The target is a MarR-family DNA-binding transcriptional regulator from Rhodobacterales.

Target sequence: MTARTESSVTAADEAPPELFMRGLVGHALKRAHHHLHSEAGRQLEGLGLRGATFSALSVICDRPGLRQGELAELLSAERSNIVVTVEALESAGLVVRHRIEDDRRVWQLHPTETGRALCARANAEMRALEDRLLRGLNGRDKARLISLLERIAPPEG

Starting binder sequence: SKELREKMEKTVEAYEKNPGQRVLGLAAEVHAIAKIKDGKEKAEAIRDFLKLAAKKLSKERFEKFAETFEVLLSANPELLKYFEKARKEV

In silico complex, binder last:
Amino acid sequence: MTARTESSVTAADEAPPELFMRGLVGHALKRAHHHLHSEAGRQLEGLGLRGATFSALSVICDRPGLRQGELAELLSAERSNIVVTVEALESAGLVVRHRIEDDRRVWQLHPTETGRALCARANAEMRALEDRLLRGLNGRDKARLISLLERIAPPEG
Amino acid sequence: SKELREKMEKTVEAYEKNPGQRVLGLAAEVHAIAKIKDGKEKAEAIRDFLKLAAKKLSKERFEKFAETFEVLLSANPELLKYFEKARKEV
Repeated sequence: MTARTESSVTAADEAPPELFMRGLVGHALKRAHHHLHSEAGRQLEGLGLRGATFSALSVICDRPGLRQGELAELLSAERSNIVVTVEALESAGLVVRHRIEDDRRVWQLHPTETGRALCARANAEMRALEDRLLRGLNGRDKARLISLLERIAPPEG
Repeated sequence: SKELREKMEKTVEAYEKNPGQRVLGLAAEVHAIAKIKDGKEKAEAIRDFLKLAAKKLSKERFEKFAETFEVLLSANPELLKYFEKARKEV
């Protein structure tokens, strides 16, 4: 149980040495990200979604009317990959594209009702997954964590 | 049609092999079914798809397939109704 809780006796202890990297926030973030990301990947695979496809659909659902160039920027994705992804979503009836009448190079992206339904299901499953993985953190912990991470890397937008 | 059935078979076969990559194929088939004008043909297509999936997929994979299929149909009340009726038969 709690055989040793005092930190003052470290030189004679038989405890394994701590890895230096575990004292670094960057290492902790990398481990946490790897854990959450791998579990999210398994969940999305259960729905038949790839991460890039889900990311694109999710952003389009969050910002109906978003321009295709803006989607590429938000996802930090190659333009050609976004074109292919959007074409696949449109062919599957999940997204519709409209050209702006006065600028034929600009595509506006809207989710279909089917696209919204799939996105809503995926979001619900991702929230449930996050709740399970973060059950050791209460709502204040989660809000604080997000706040701290955003101070490190401010959201785009 | 024969073309639609062939696509359905490919979708189910791919779903068994790589379920994580096949929702776009399933969504495309739902999209094609929604374009059928005759309601009796729509209902028949949905029933045939479920029966094919039930025959070809393991029980666990079929349940996942059916859940995804239902989500994709849920935006169309007519198709969802046909799904619910067919689901009771499978």

All structures and binding effects described here are computed; none has been measured.

The first step, Leu72→Tyr in the binder's fourth helix, is expected to reduce affinity. In the starting design, the current lead, Leu72 rests against the target's Thr114 and Leu118. With tyrosine, the complex cannot be modelled reliably. A rigid ring with a polar tip probably fits this largely nonpolar spot less well than leucine, and the mutation is dropped.

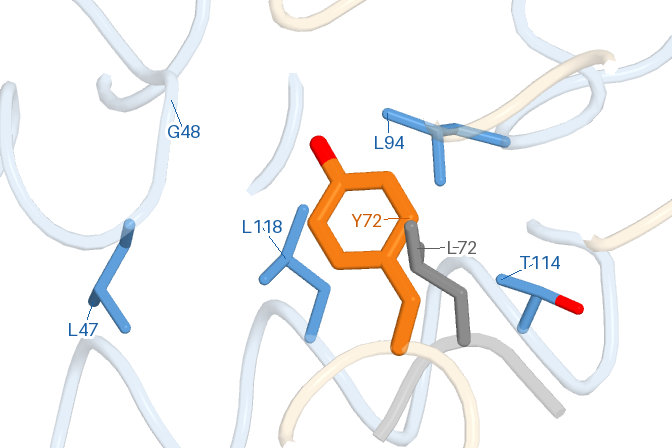
Leu72→Tyr near the target's Leu94, Thr114 and Leu118, with the old side chain in gray, the new one in orange and target residues in blue. In every panel, a dashed line is a polar contact in that particular model; the description keeps to bonds found in a majority of the models.

Ala75→Ser, in the loop after that helix, leaves predicted affinity about the same. The binder's alanine touches the target's Glu113 and Thr114. Serine keeps the contact with Glu113 and forms a hydrogen bond to Thr114, but the binder's Leu72 loses touch with the target's Leu118. The gain and loss may cancel, and the current lead keeps its alanine.

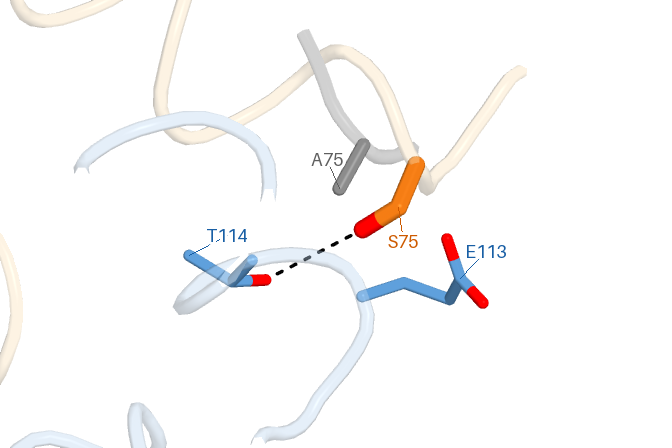
Ala75→Ser beside the target's Glu113 and Thr114.

Weaker binding is predicted for His31→Phe, in the binder's second helix. The histidine lies against Gly93 in a target loop, whereas the phenylalanine variant has no dependable placement. Glycine offers mostly backbone, which may suit a smaller, polar ring better than a purely hydrophobic one. His31 stays.

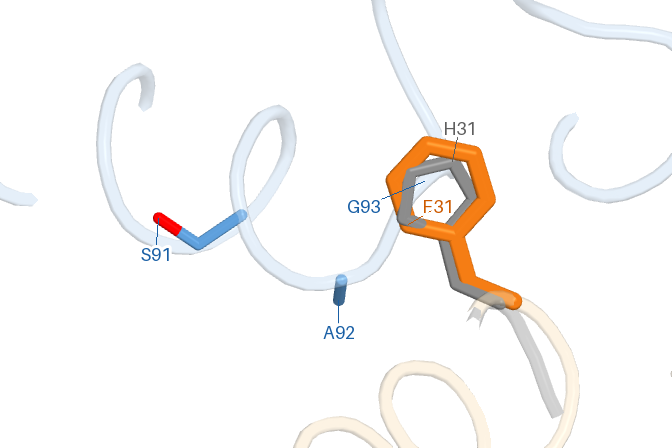
His31→Phe near the target's Ser91, Ala92 and Gly93.

Val71→Arg, in the binder's fourth helix, is expected to lower affinity. Valine sits against the target's Leu118 and Arg121, and its replacement leaves the binding geometry uncertain. A long, positively charged side chain would plausibly disturb the nonpolar contact and repel Arg121, which already forms a salt bridge with the binder's Glu67. The valine is retained.

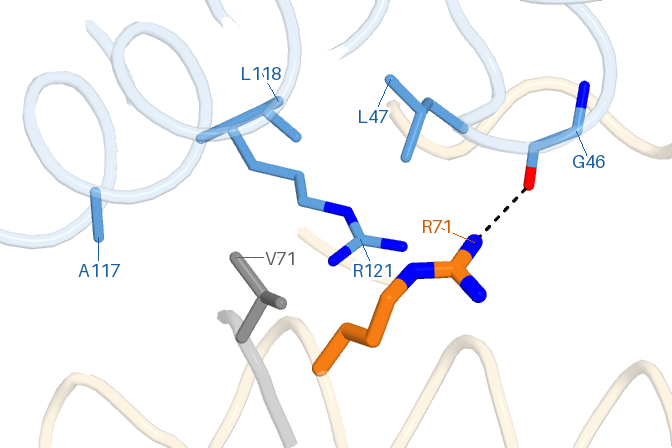
Val71→Arg near the target's Ala117, Leu118 and Arg121.

The next step, Ala75→Leu in the binder's loop, is predicted to weaken binding. Alanine's fit against the target's Glu113 and Thr114 gives way to a complex with no well-defined arrangement. Since serine is tolerated here, leucine's bulk is a likely cause. The current lead is unchanged.

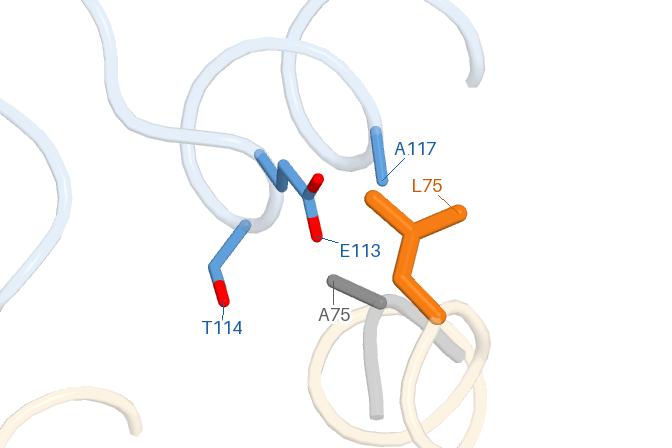
Ala75→Leu beside the target's Glu113, Thr114 and Ala117.

With Ala27→Glu, in the binder's second helix, expected affinity falls. Alanine's methyl group meets the target's Ala92 and Leu94, while the glutamate variant cannot be placed with confidence. Glutamate is both larger and charged, and either property could be costly against these nonpolar residues. It is not adopted.

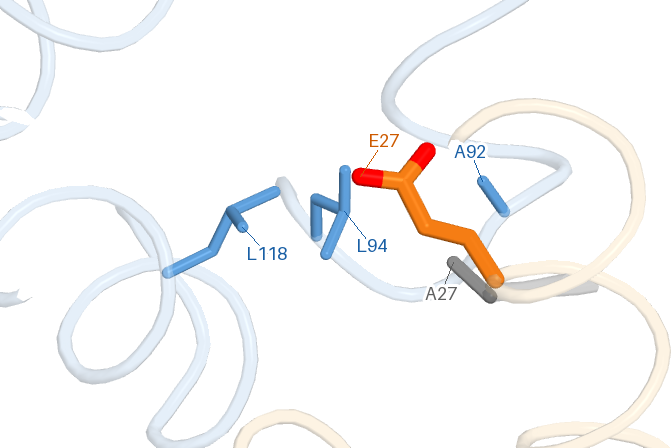
Ala27→Glu laid onto the earlier design's pose, near the target's Ala92, Leu94 and Leu118.

Ala27→Trp at the same binder position is expected to reduce affinity. No trustworthy bound structure emerges to replace alanine's contacts with the target's Ala92 and Leu94. Tryptophan carries no charge, so the result points toward a shortage of room. Alanine remains.

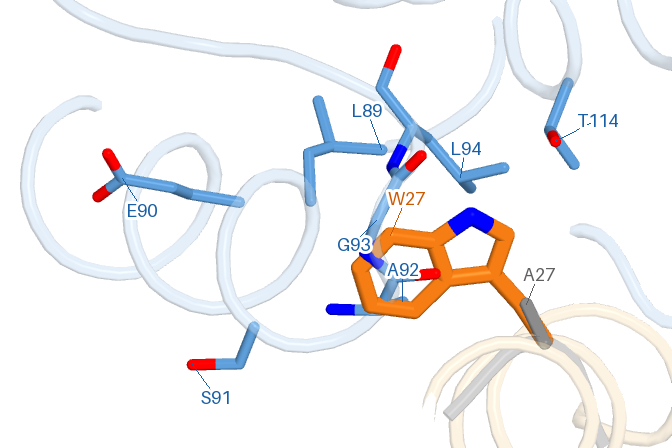
Ala27→Trp laid onto the earlier design's pose, near the target's Leu89, Ala92, Gly93 and Leu94.

For the binder mutation Ala27→Ile, the prediction is weaker binding. Isoleucine matches the nonpolar character of the target's Ala92 and Leu94, yet the way this variant binds is unresolved. Even a medium-sized side chain may hold the helix too far from the surface that alanine reaches, and the mutation is set aside.

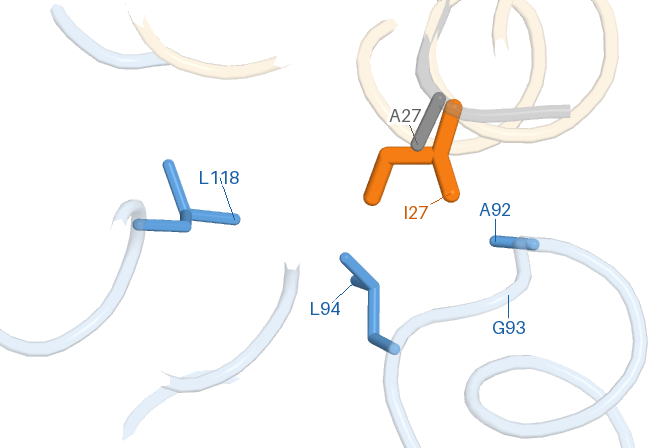
Ala27→Ile laid onto the earlier design's pose, near the target's Ala92, Gly93 and Leu94.

Leu72→Phe, in the binder's fourth helix, lowers predicted affinity. Leucine's contacts with the target's Thr114 and Leu118 have no reliable counterpart in the variant. Phenylalanine lacks tyrosine's hydroxyl, so the shared aromatic ring is the likelier difficulty in both cases. Leu72 is kept.

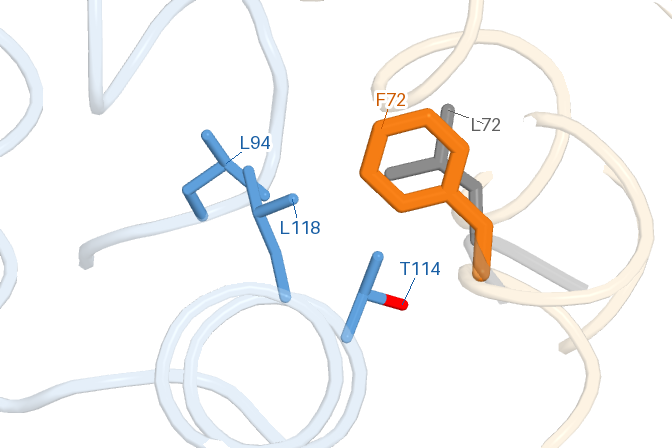
Leu72→Phe near the target's Leu94, Thr114 and Leu118.

A loss of affinity is expected from Ala27→Leu in the binder's second helix. Where alanine nestles against the target's Ala92 and Leu94, leucine yields no convincing fit. Leucine favors helices and branches farther from the backbone than isoleucine, which suggests that volume matters more here than branching. The current lead stands.

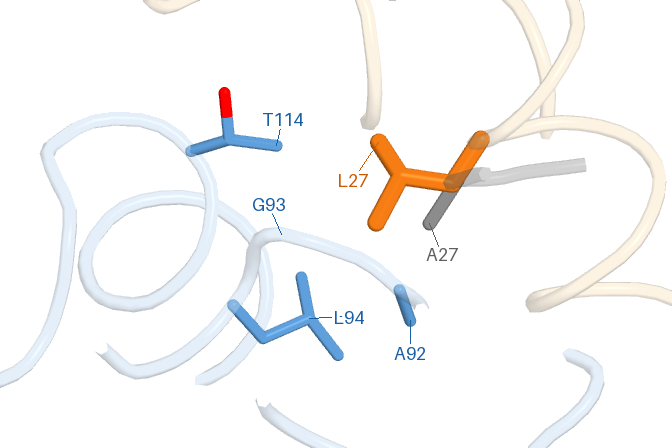
Ala27→Leu laid over the site formed by the target's Ala92, Gly93, Leu94 and Thr114.

Ala75→Ile, in the binder's loop, is predicted to reduce affinity. As with leucine, the model cannot settle on a bound arrangement. The space beside the target's Glu113 and Thr114 seems to admit a small residue, alanine or serine, but not a bulky hydrophobic one. Ala75 stays.

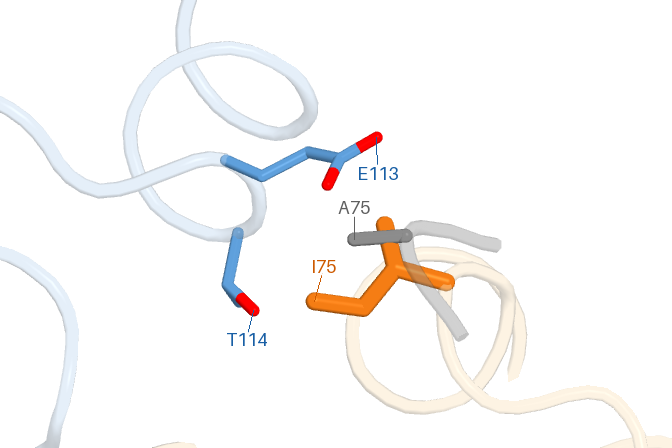
Ala75→Ile beside the target's Glu113 and Thr114.

Expected affinity declines with Leu24→Phe in the binder's second helix. Leucine spans the target's Thr53 and Ala92, whereas the phenylalanine variant's position on the target is uncertain. A flat, rigid ring may be less able to adapt to the gap between these two target helices. The mutation is discarded.

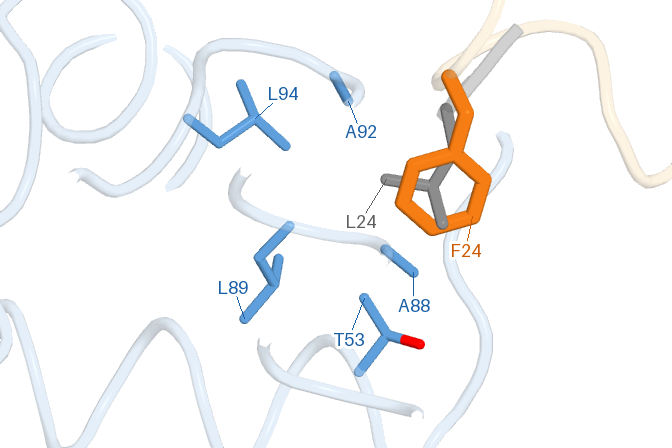
Leu24→Phe near the target's Thr53, Ala88, Leu89 and Ala92.

Gln21→Asp, in the loop before the binder's second helix, is expected to enhance affinity greatly. Glutamine only grazes the target's Arg50. Aspartate lies against that residue and forms a hydrogen bond with the target's Thr53. Its short side chain can accept hydrogen bonds with little loss of flexibility, and its negative charge complements the nearby arginine, so it probably anchors a loosely held part of the interface. This variant becomes the current lead.

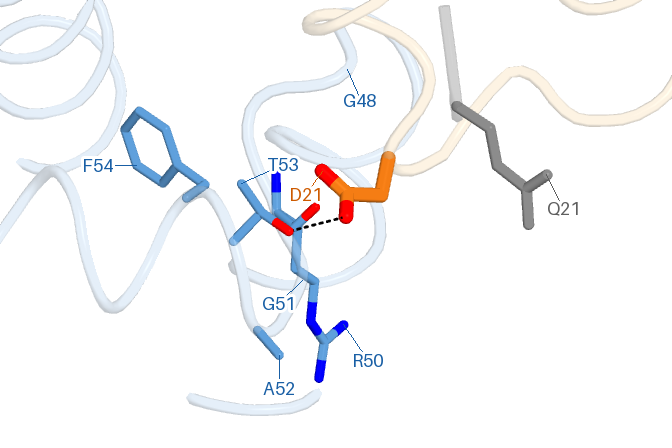
Gln21→Asp near the target's Arg50, Gly51, Ala52 and Thr53.

Ala27→Phe, made in the binder that now carries Asp21, is expected to reduce affinity sharply. In the current lead, alanine touches the target's Leu94; with phenylalanine, no credible complex is obtained. Every replacement tried here is larger than alanine, whether charged, aliphatic or aromatic, so crowding is the simplest explanation. The current lead keeps Ala27.

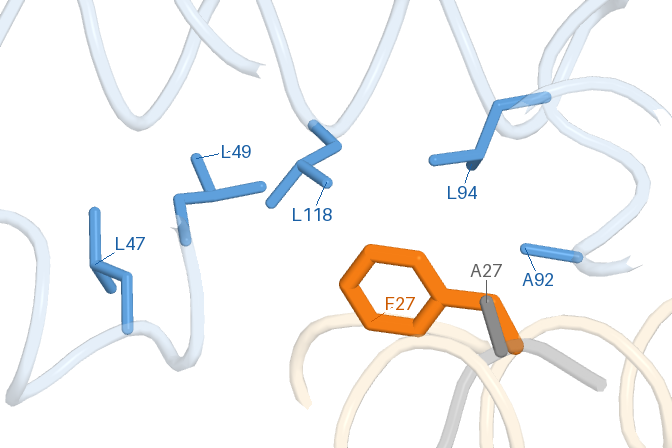
Ala27→Phe near the target's Leu49, Ala92, Leu94 and Leu118.

Stronger binding is predicted for Glu29→Met in the binder's second helix. Neither side chain makes lasting contact with the target. Elsewhere, the binder's Leu24 shifts from the target's Thr53 to Ala92, while the binder's Val71 and Ala75 lose contact with the target's Ala117 and Thr114, respectively. These changes do not explain the gain, though an effect on the binder's own fold is possible. Met29 joins Asp21 in the current lead.

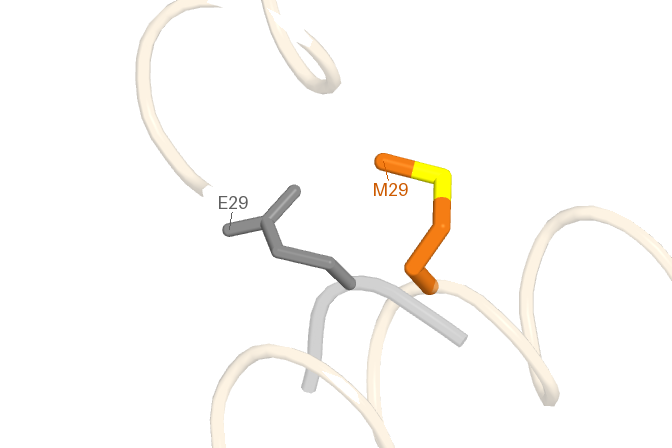
Glu29→Met, with no target residue close enough to be drawn.

Ala34→Leu, farther along the binder's second helix, is expected to enhance affinity. Alanine has no consistent contact with the target, and leucine only brushes the target's Thr114. The larger changes occur at the other end of the helix. The binder's Gly20 gains a backbone hydrogen bond with the target's Arg50, and the binder's Leu24 returns to the target's Thr53. The binder's Asp21 forms a salt bridge with Arg50, giving up its hydrogen bond to that residue's backbone and its hydrogen bond and packing with Thr53. Leucine may therefore act indirectly, by adjusting how the helix sits. The mutation is carried forward.

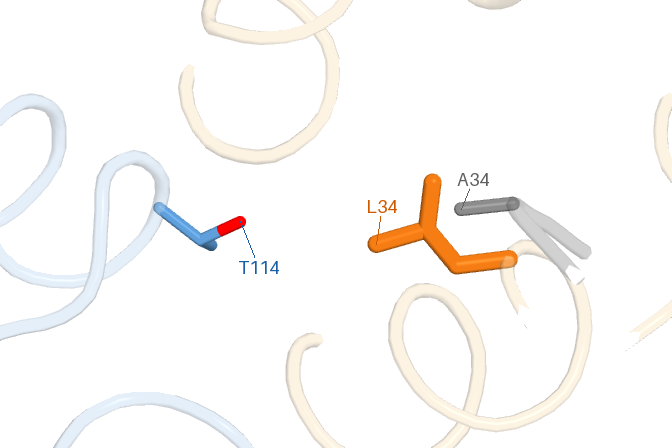
Ala34→Leu near the target's Thr114.

The best design overall combines Gln21→Asp, Glu29→Met and Ala34→Leu. Its interface is modelled with confidence, and it is expected to bind far more strongly than the starting design.

Final binder sequence: SKELREKMEKTVEAYEKNPGDRVLGLAAMVHAILKIKDGKEKAEAIRDFLKLAAKKLSKERFEKFAETFEVLLSANPELLKYFEKARKEV

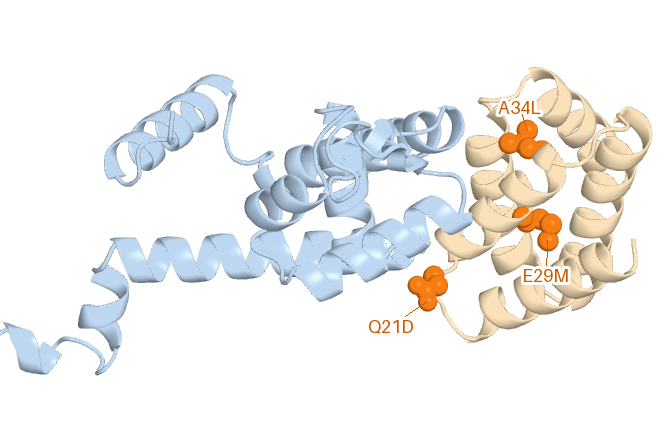
The whole final complex, with the target in pale blue, the binder in pale orange and the side chains that differ from the start as orange spheres.

Against this target, the predictions favor a binder that combines polar anchors with closely fitted nonpolar side chains. A short acidic residue at binder position 21, facing the target's Arg50 and Thr53, gives the largest predicted gain. Around it, the binder's backbone hydrogen-bonds to the target's loop, Gly20 with Arg50, and Arg22 and Val23 with Gly48. On the binder's fourth helix, Glu67 pairs with the target's Arg121.

The nonpolar part of the interface appears to need modest side chains. The binder's Val23 covers the target's Gly48, Leu49 and Leu118, its Leu24 meets Thr53, its Val71 meets Arg121, and its Leu72 meets Thr114 and Leu118. Alanine is preferred at binder position 27, against the target's Ala92 and Leu94, and histidine is preferred to phenylalanine at position 31, against Ala92 and Gly93. Position 75, by the target's Glu113, accepts alanine or serine.

The predictions disfavor enlarging binder position 27, placing bulky hydrophobic residues at 75, introducing aromatic rings at 24 or 72, and putting arginine at 71 beside the target's Arg121. They favor added hydrophobic bulk at positions 29 and 34, where methionine and leucine barely meet the target, if at all, and probably help indirectly.